The site on this class I SAM-dependent methyltransferase posed a twofold chemical problem. A strand near the target's C terminus offered backbone groups that needed hydrogen-bond partners, while the side chains on and beside it were largely nonpolar. A binder had to accommodate both within a small area.

Target sequence: MGKRSSFERVERDYYPTPPEAVVPLLPHLAHGTMFAEPCAGDGALVRHLEAAGMSCLWASDIAPQAPDIAARDAYDGLHSAADSADFIITNPPWDRATLHRMIVTFSDERPTWLLFDADWIHTRQAAPYLPRLRKVVSVGRVKWIWGSPFTGKDNCAWHLFDKPDEAAVAVLVGRAA

Starting minibinder, 63 residues: EPFKGKKVFILVDPNEERFTLYYYDPDEGLVKVFEGPIIEEGIKKLAEILPDFTVEELKELMK

This is the structural model for those sequences.
Amino acid sequence: MGKRSSFERVERDYYPTPPEAVVPLLPHLAHGTMFAEPCAGDGALVRHLEAAGMSCLWASDIAPQAPDIAARDAYDGLHSAADSADFIITNPPWDRATLHRMIVTFSDERPTWLLFDADWIHTRQAAPYLPRLRKVVSVGRVKWIWGSPFTGKDNCAWHLFDKPDEAAVAVLVGRAA
Amino acid sequence: EPFKGKKVFILVDPNEERFTLYYYDPDEGLVKVFEGPIIEEGIKKLAEILPDFTVEELKELMK
Repeated sequence: MGKRSSFERVERDYYPTPPEAVVPLLPHLAHGTMFAEPCAGDGALVRHLEAAGMSCLWASDIAPQAPDIAARDAYDGLHSAADSADFIITNPPWDRATLHRMIVTFSDERPTWLLFDADWIHTRQAAPYLPRLRKVVSVGRVKWIWGSPFTGKDNCAWHLFDKPDEAAVAVLVGRAA
Repeated sequence: EPFKGKKVFILVDPNEERFTLYYYDPDEGLVKVFEGPIIEEGIKKLAEILPDFTVEELKELMK
């Protein structure tokens, strides 16, 4: 069968993190926060965070889109260059199976900030991962398509995960006006 | 104790400076328990509901 699904088109289209998606995260990071970015793509998120005063210790992707991004499988664990990272901070792949695996894999290594849809926390599929959840910071609708007059329909949020703790309270931060 | 052993969430509204306390129920999702202002009096009432947390711990969480 020669027809290809929209899935293959998405795999070839990289959506660099726009700078407006980073702004709501910044008040939740100390100046000089050290981080690793294992799904860096072309490095857009790294550049935005470094412009805001953070320090990237390691940036990689399974399919890098820029020469300064190392080729590395995220599941091989943190590179030793990132041993001092305070966080993993990344915009991960969209599918639920990959996302859930990365939540576990990354937050077992370091406290981890992930950018993805805000509706996830309300789903039954999220329940096994809620013991890891510490904070959610609303971003709102983000313009993912350069030049488009329309924003995307999906609301996004930054989610902070850590090792499982059933007693931990998660804080949900609404969008500031 | 309808939320004993359940995951607890605190929603912070930075514009109104208010919080809302939820617990997670597998069938109902986030279930509202309590709400109040993010001031000393409101946080003290929250600490009465969440006795494992001090007022100072709750202030820090909501910053």

All structures and mutational effects described here came from computation, and none from experiment.

In the starting model, the binder's first strand paired with the target strand, with V8, I10 and V12 forming backbone hydrogen bonds to target A170, L172 and G174. Binder F9 and Y24 covered an adjoining nonpolar patch, while binder F53 and L61 rested on target V169 and V171. Each trial was made from the best design so far and compared with it, and only improvements were carried forward.

## Trial 1: F9Y

F9Y, in the binder's first strand, was predicted to be deleterious. Phenylalanine had lain against target I121, L130, L133, A170 and L172, whereas tyrosine kept only A170 and L172. The added hydroxyl, which is costly to bury without a partner, probably suited this nonpolar patch poorly.

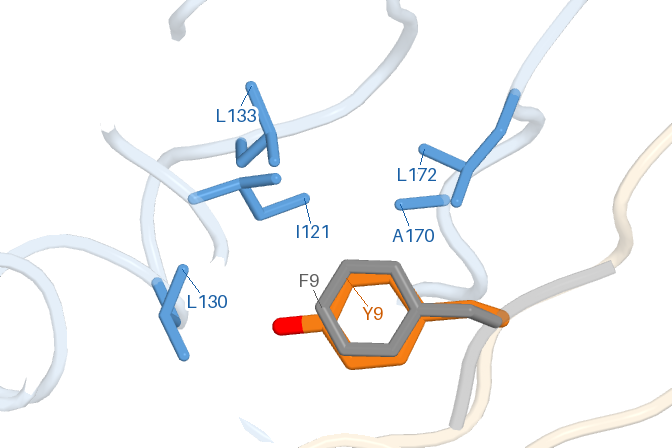
Binder mutation F9Y, with the old side chain in gray, the new one in orange, and target I121, L130, L133, A170 and L172 in blue. These views use one predicted model apiece and draw its polar contacts as dashes; the discussion ignores those that don't recur across predictions.

## Trial 2: V8I, F9R, L11F and L61Q

Together, V8I, F9R, L11F and L61Q were strongly disfavored by the calculation, which could no longer place the binder reliably. All the original residues had made nonpolar contacts along target V169 to L172. Putting a charged arginine into the patch occupied by binder F9 was a plausible cause, but its effect was not isolated.

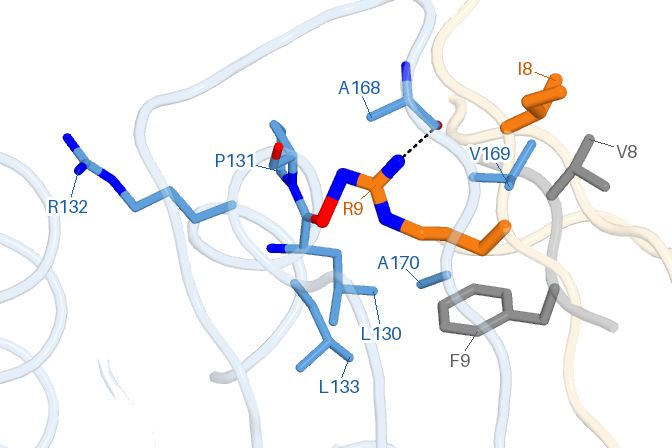
Binder mutations F9R and V8I, with target L130 to L133 and A168 to A170.

## Trial 3: E1L

E1L gave a better predicted binder and was carried forward. It replaced an acidic side chain with a nonpolar one at the binder's N terminus. Neither residue made a lasting contact with the target, so the contacts did not explain the gain.

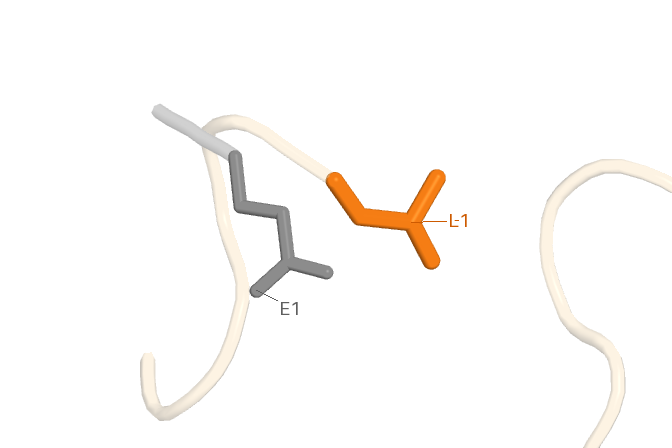
Binder mutation E1L, with no target residue near enough to draw.

## Trial 4: F9Y and I10G

The pair F9Y and I10G was expected to hurt greatly, and no dependable complex emerged. Binder I10 had touched target V169 and formed backbone hydrogen bonds with target A170 and L172. Glycine lacks a side chain and makes strands more flexible, so it may have loosened this pairing, adding to the cost already seen for tyrosine.

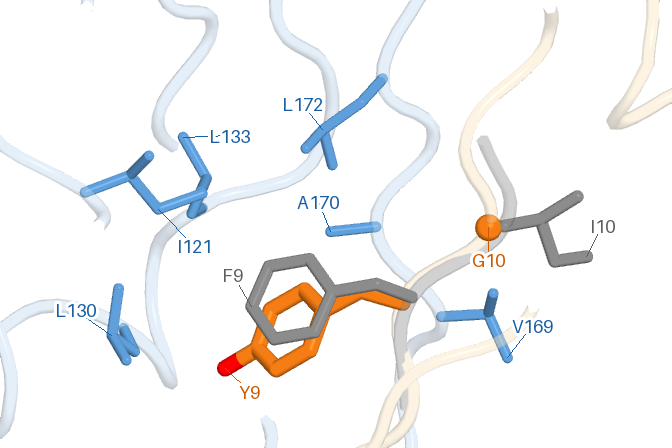
Binder mutations F9Y and I10G, with target I121, L130, L133, V169, A170 and L172.

## Trial 5: L30F

With L30F, in the binder's third strand, the modelled interaction got stronger. Leucine had only grazed target H122, W146 and L172, while phenylalanine settled against target I121. The larger ring seemed to reach nonpolar surface more effectively, although binder K7 lost its contact with target L130. F30 joined L1 in the best design so far.

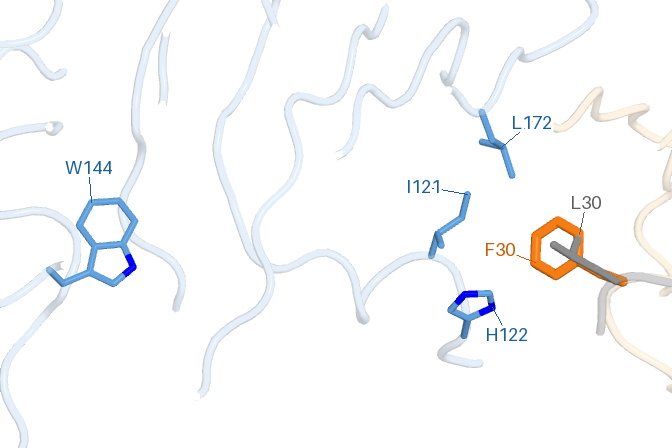
Binder mutation L30F, with target I121, H122, W144 and L172.

## Trial 6: Y24A

Y24A, in the binder's second strand, produced a poorer predicted binder. Tyrosine had covered A127 and L130 on a target helix, and alanine reached neither. Binder K7 gained contacts with target L130, but these apparently could not make up for the missing ring.

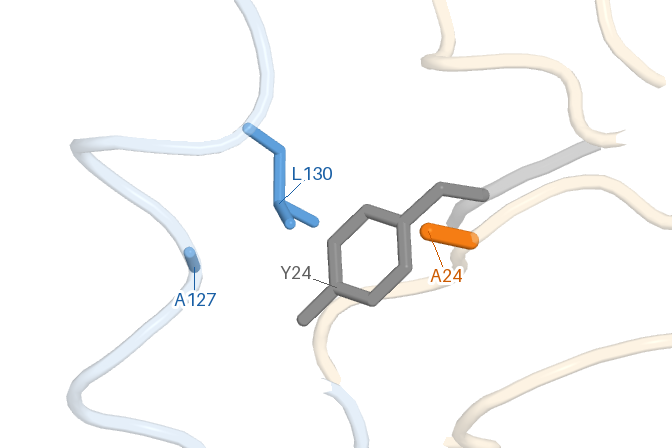
Binder mutation Y24A, with target A127 and L130.

## Trial 7: K6R, Y24S, D27W and F53E

Combining K6R, Y24S, D27W and F53E made the modelled interaction much weaker. Arginine, like lysine, only brushed target E166, and tryptophan lost the aspartate's marginal contact with target R124. Serine gave up target A127 and L130, and glutamate gave up target V169. Binder P26 and L61 also lost contacts. Replacing two interface rings with polar groups probably mattered, though the shares could not be separated.

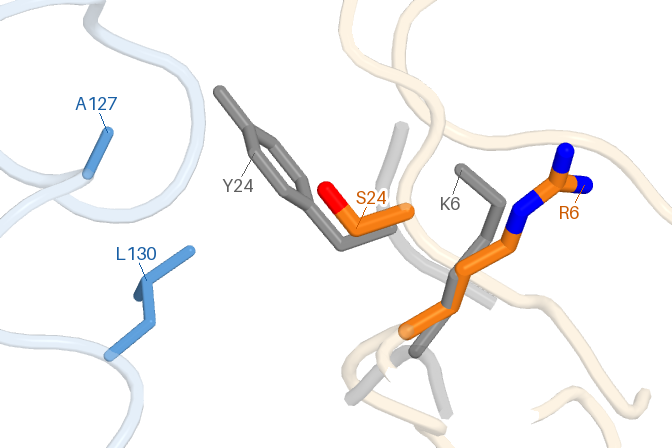
Binder mutations Y24S and K6R, with target A127 and L130.

## Trial 8: K63Q

K63Q, at the binder's C terminus, was predicted to be neutral and was not kept. Both residues hydrogen-bonded to target K135 through their own backbone, which may explain why the side chain made little difference.

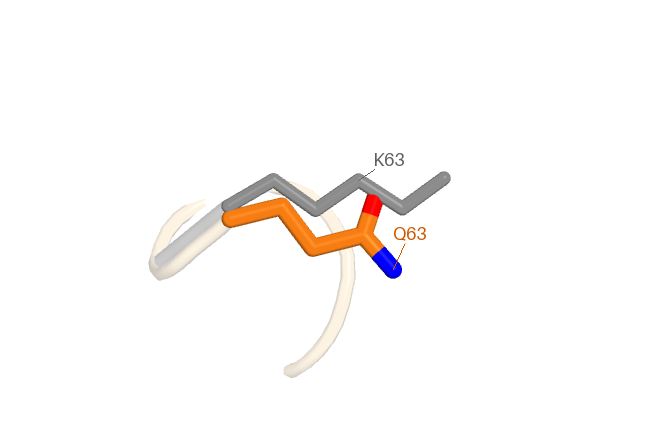
Binder mutation K63Q, with no target residue near enough to draw.

## Trial 9: P14V, N15H, Y24F and P26G

The calculation disfavored the set P14V, N15H, Y24F and P26G. Valine touched target R175 instead of G174 and A176. Histidine lost the asparagine's hydrogen bonds to the backbone of target R175 and A177, and glycine lost a backbone hydrogen bond to target R124. Phenylalanine still covered target A127 and L130, making the loop mutations the likelier source of the decline.

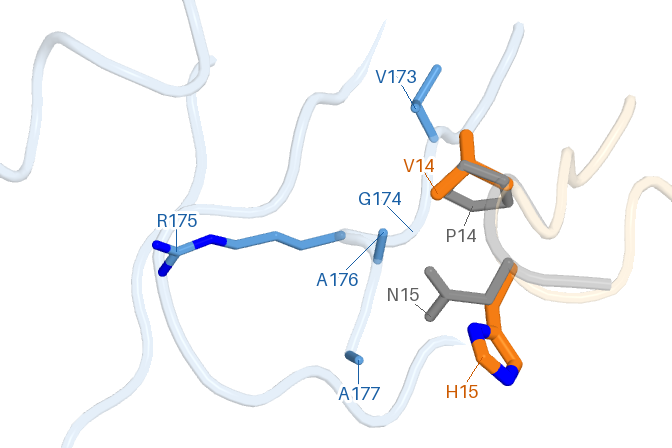
Binder mutations P14V and N15H, with target V173 to A177.

## Trial 10: K6Y and K63E

K6Y with K63E left the modelled interaction about the same, and neither was retained. Tyrosine lost a faint contact with target E166, and glutamate only skimmed target K135 despite their opposite charges. Small shifts elsewhere, including new contacts from binder L1 and P2 to target E166 and A167, may have offset the losses.

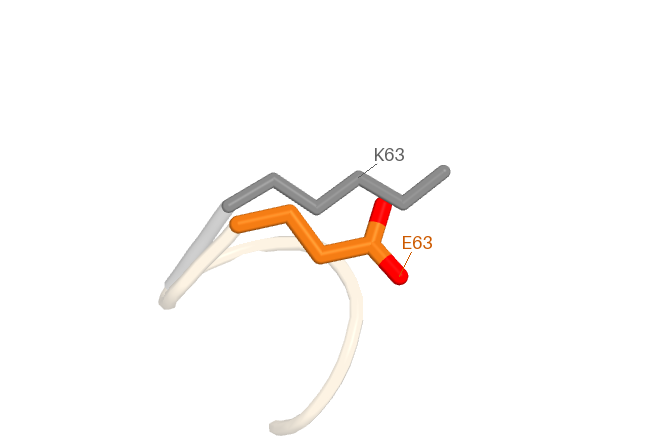
Binder mutation K63E, with no target residue near enough to draw.

## Trial 11: V12A

V12A, in the binder's first strand, was expected to hurt. The backbone hydrogen bonds to target L172 and G174 survived, but binder F9 lost contact with target L172. Valine branches at its beta carbon and favors strand geometry more than alanine does, so it may have helped hold nearby residues in position.

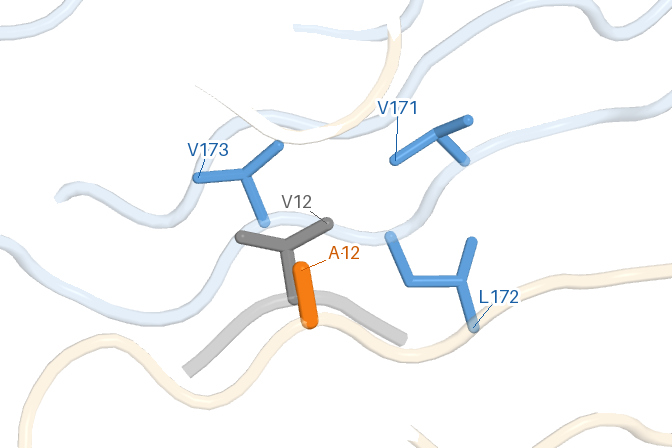
Binder mutation V12A, with target V171, L172 and V173.

## Trial 12: K7F, F9L, I10V and L61H

K7F, F9L, I10V and L61H together gave a far poorer predicted binder, with no well-defined placement on the target. Binder K7 had donated hydrogen bonds to the backbone of target L133, D165 and A168, which a phenyl ring cannot do. The other mutations shrank two nonpolar strand residues and made the partner of target V171 more polar. Any of these could have contributed.

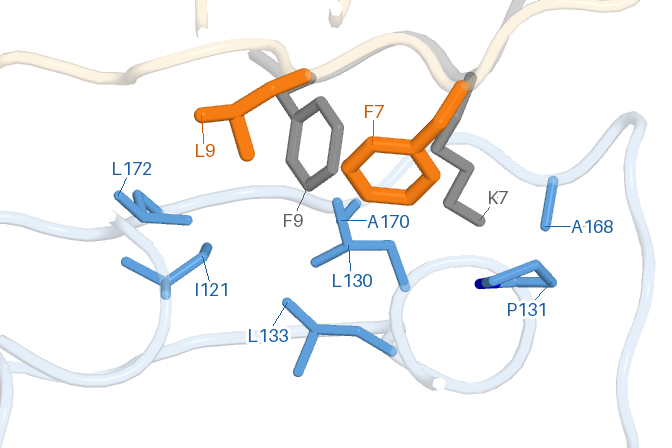
Binder mutations K7F and F9L, with target I121, L130, P131, L133, A168, A170 and L172.

## Trial 13: D27E

The binder loop mutation D27E was expected neither to help nor to hurt, and it was dropped. Aspartate by now made only glancing contact with target R124, so little seemed to be lost when the longer glutamate found no stable partner.

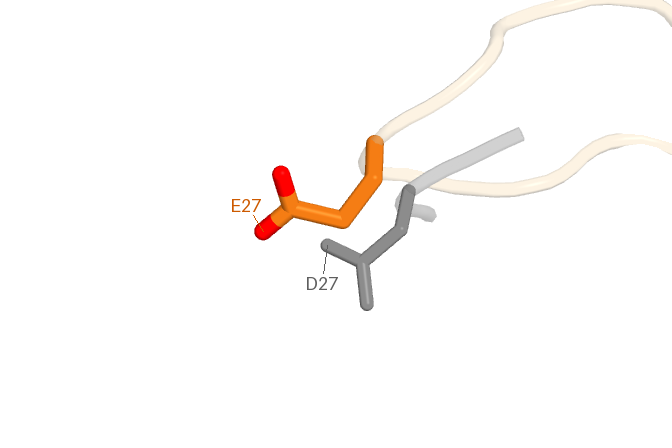
Binder mutation D27E, with no target residue near enough to draw.

## Trial 14: V8I, V12E, F30W and L61Y

The combination of V8I, V12E, F30W and L61Y was predicted to be highly deleterious, and the binding arrangement became uncertain. Glutamate brought charge into the pairing strand, while the other mutations enlarged side chains that had met target V169, I121 and V171. Either charge burial or crowding could have been responsible.

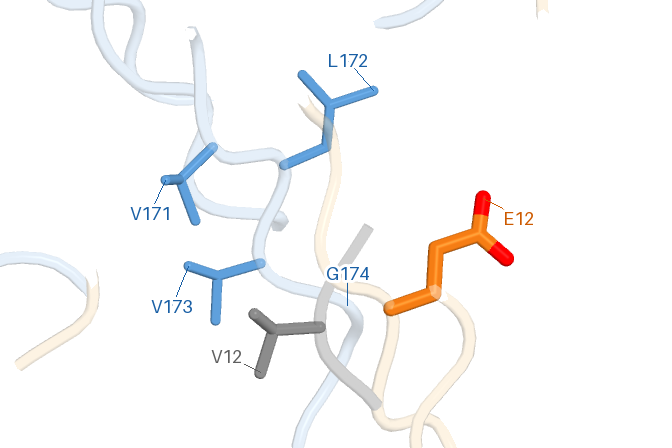
Binder mutation V12E, laid onto the earlier design's pose, with target V171 to G174.

## Trial 15: F9N

F9N alone made the modelled interaction far weaker. Phenylalanine had contacted target L130, A170 and L172, and with the small, polar asparagine no trustworthy complex was obtained. Taken with F9Y, this suggested that the patch called for a large, wholly nonpolar side chain.

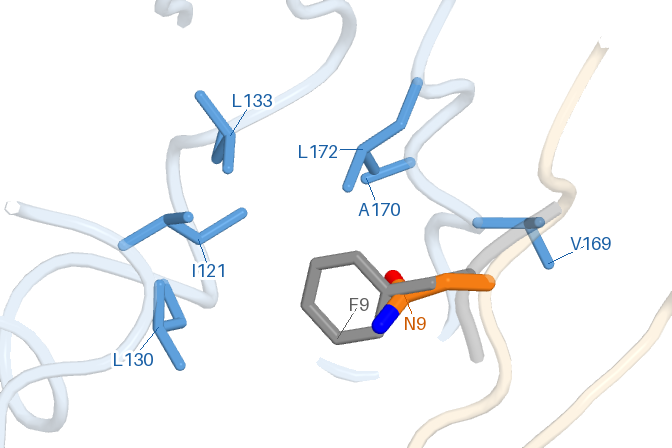
Binder mutation F9N, with target I121, L130, L133, V169, A170 and L172.

## Trial 16: P26D and L61I

P26D with L61I was disfavored by the calculation. Aspartate lost the proline's backbone hydrogen bond to target R124 and formed no salt bridge in its place. Isoleucine, in the binder's second helix, still touched target V171. A change in loop shape was a reasonable explanation, but a cost from isoleucine could not be excluded.

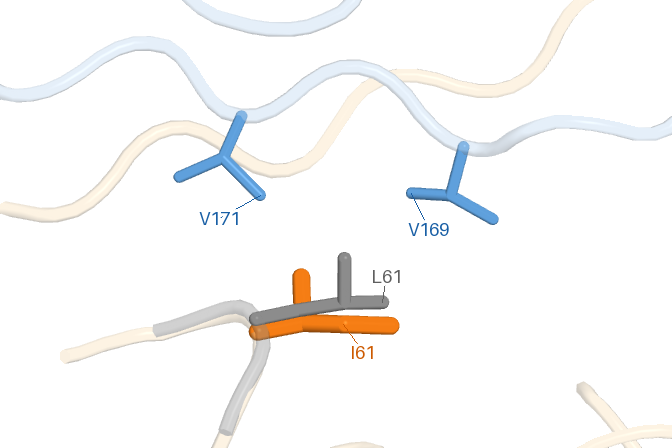
Binder mutation L61I, with target V169 and V171.

## Trial 17: F9V, N15D, L61Q and K63R

F9V, N15D, L61Q and K63R were jointly expected to hurt severely. Valine kept target L172 but lost L130 and A170, and aspartate lost the hydrogen bond to target R175. Glutamine exchanged contact with target V171 for a backbone hydrogen bond to target K135, which the new arginine scarcely reached. The loss of nonpolar coverage was a likely contributor.

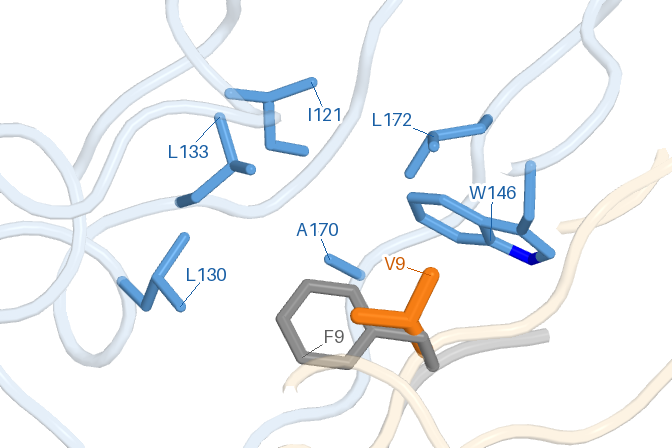
Binder mutation F9V, with target I121, L130, L133, W146, A170 and L172.

## Trial 18: V8A and F53Y

V8A with F53Y was predicted to be beneficial, and both entered the best design so far. Alanine lost contact with target V169 but kept its backbone pairing with target A170. Tyrosine, in a binder loop, stayed against target V169 and added a hydrogen bond to its backbone. Binder L50 also reached that valine, and binder K7 met target P131. Unlike the hydroxyl in F9Y, this one had a partner, which may explain the gain, although neither mutation was tested alone.

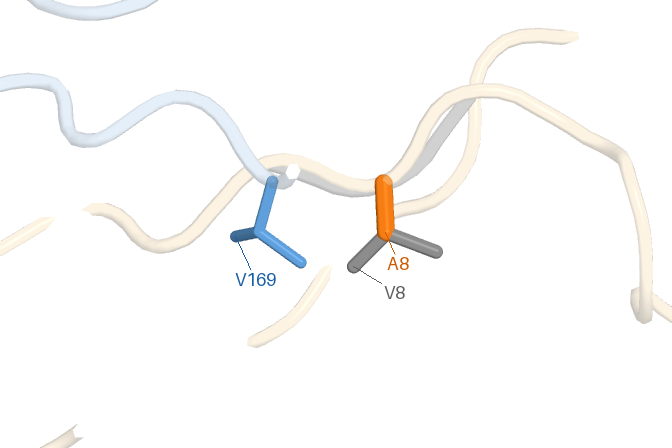
Binder mutation V8A, with target V169.

## Trial 19: A8M, L11A, F34Y and V55P

The set A8M, L11A, F34Y and V55P was favored by the calculation and kept. Methionine preserved the backbone pairing with target A170, while alanine retained only a trace of the leucine's contact with target L172. Binder positions 34, in the third strand, and 55, in the second helix, had no persistent target contact before or after. The contacts did not account for this improvement.

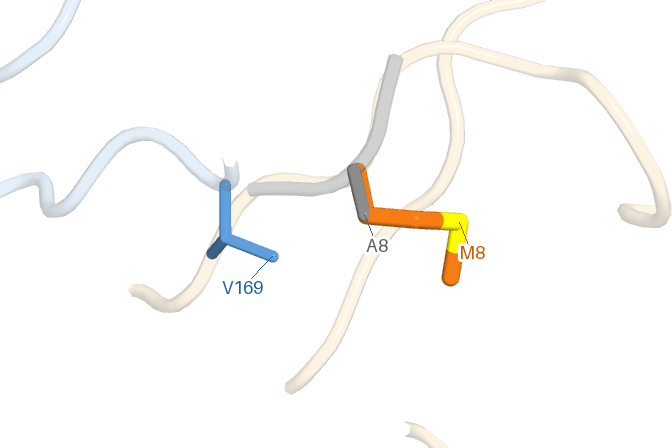
Binder mutation A8M, with target V169.

## The resulting design

The design from trial 19 was the best overall and a far better predicted binder than the start, with a confidently modelled interface. It carried E1L, V8M, L11A, L30F, F34Y, F53Y and V55P.

Final sequence: LPFKGKKMFIAVDPNEERFTLYYYDPDEGFVKVYEGPIIEEGIKKLAEILPDYTPEELKELMK

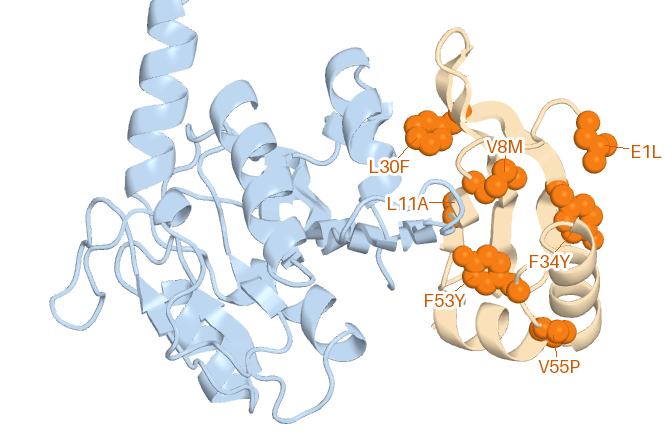
The whole final complex, with the target in pale blue, the binder in pale orange, and side chains that differ from the start as orange spheres.

## What the target asked of a binder

The predictions favored a binder strand paired through positions 8, 10 and 12 with the backbone of target A170, L172 and G174. Binder position 8 accommodated valine, alanine or methionine, isoleucine remained at 10, and valine was preferred to alanine at 12.

Around this strand, they favored aromatic side chains: phenylalanine at binder position 9 against target L130, A170 and L172, a ring at 24 against target A127 and L130, and phenylalanine at 30 against target I121. The polar side chains in the favored design's hydrogen bonds reached the target backbone, from binder K7, N15 and Y53, although the evidence for each came only from combined mutations.

The clearest thing to avoid was polarity at binder position 9, along with removal of the ring at 24. Combinations that shrank F9, put glycine or a charge into the pairing strand, or made binder L61 more polar were also strongly disfavored by the calculation.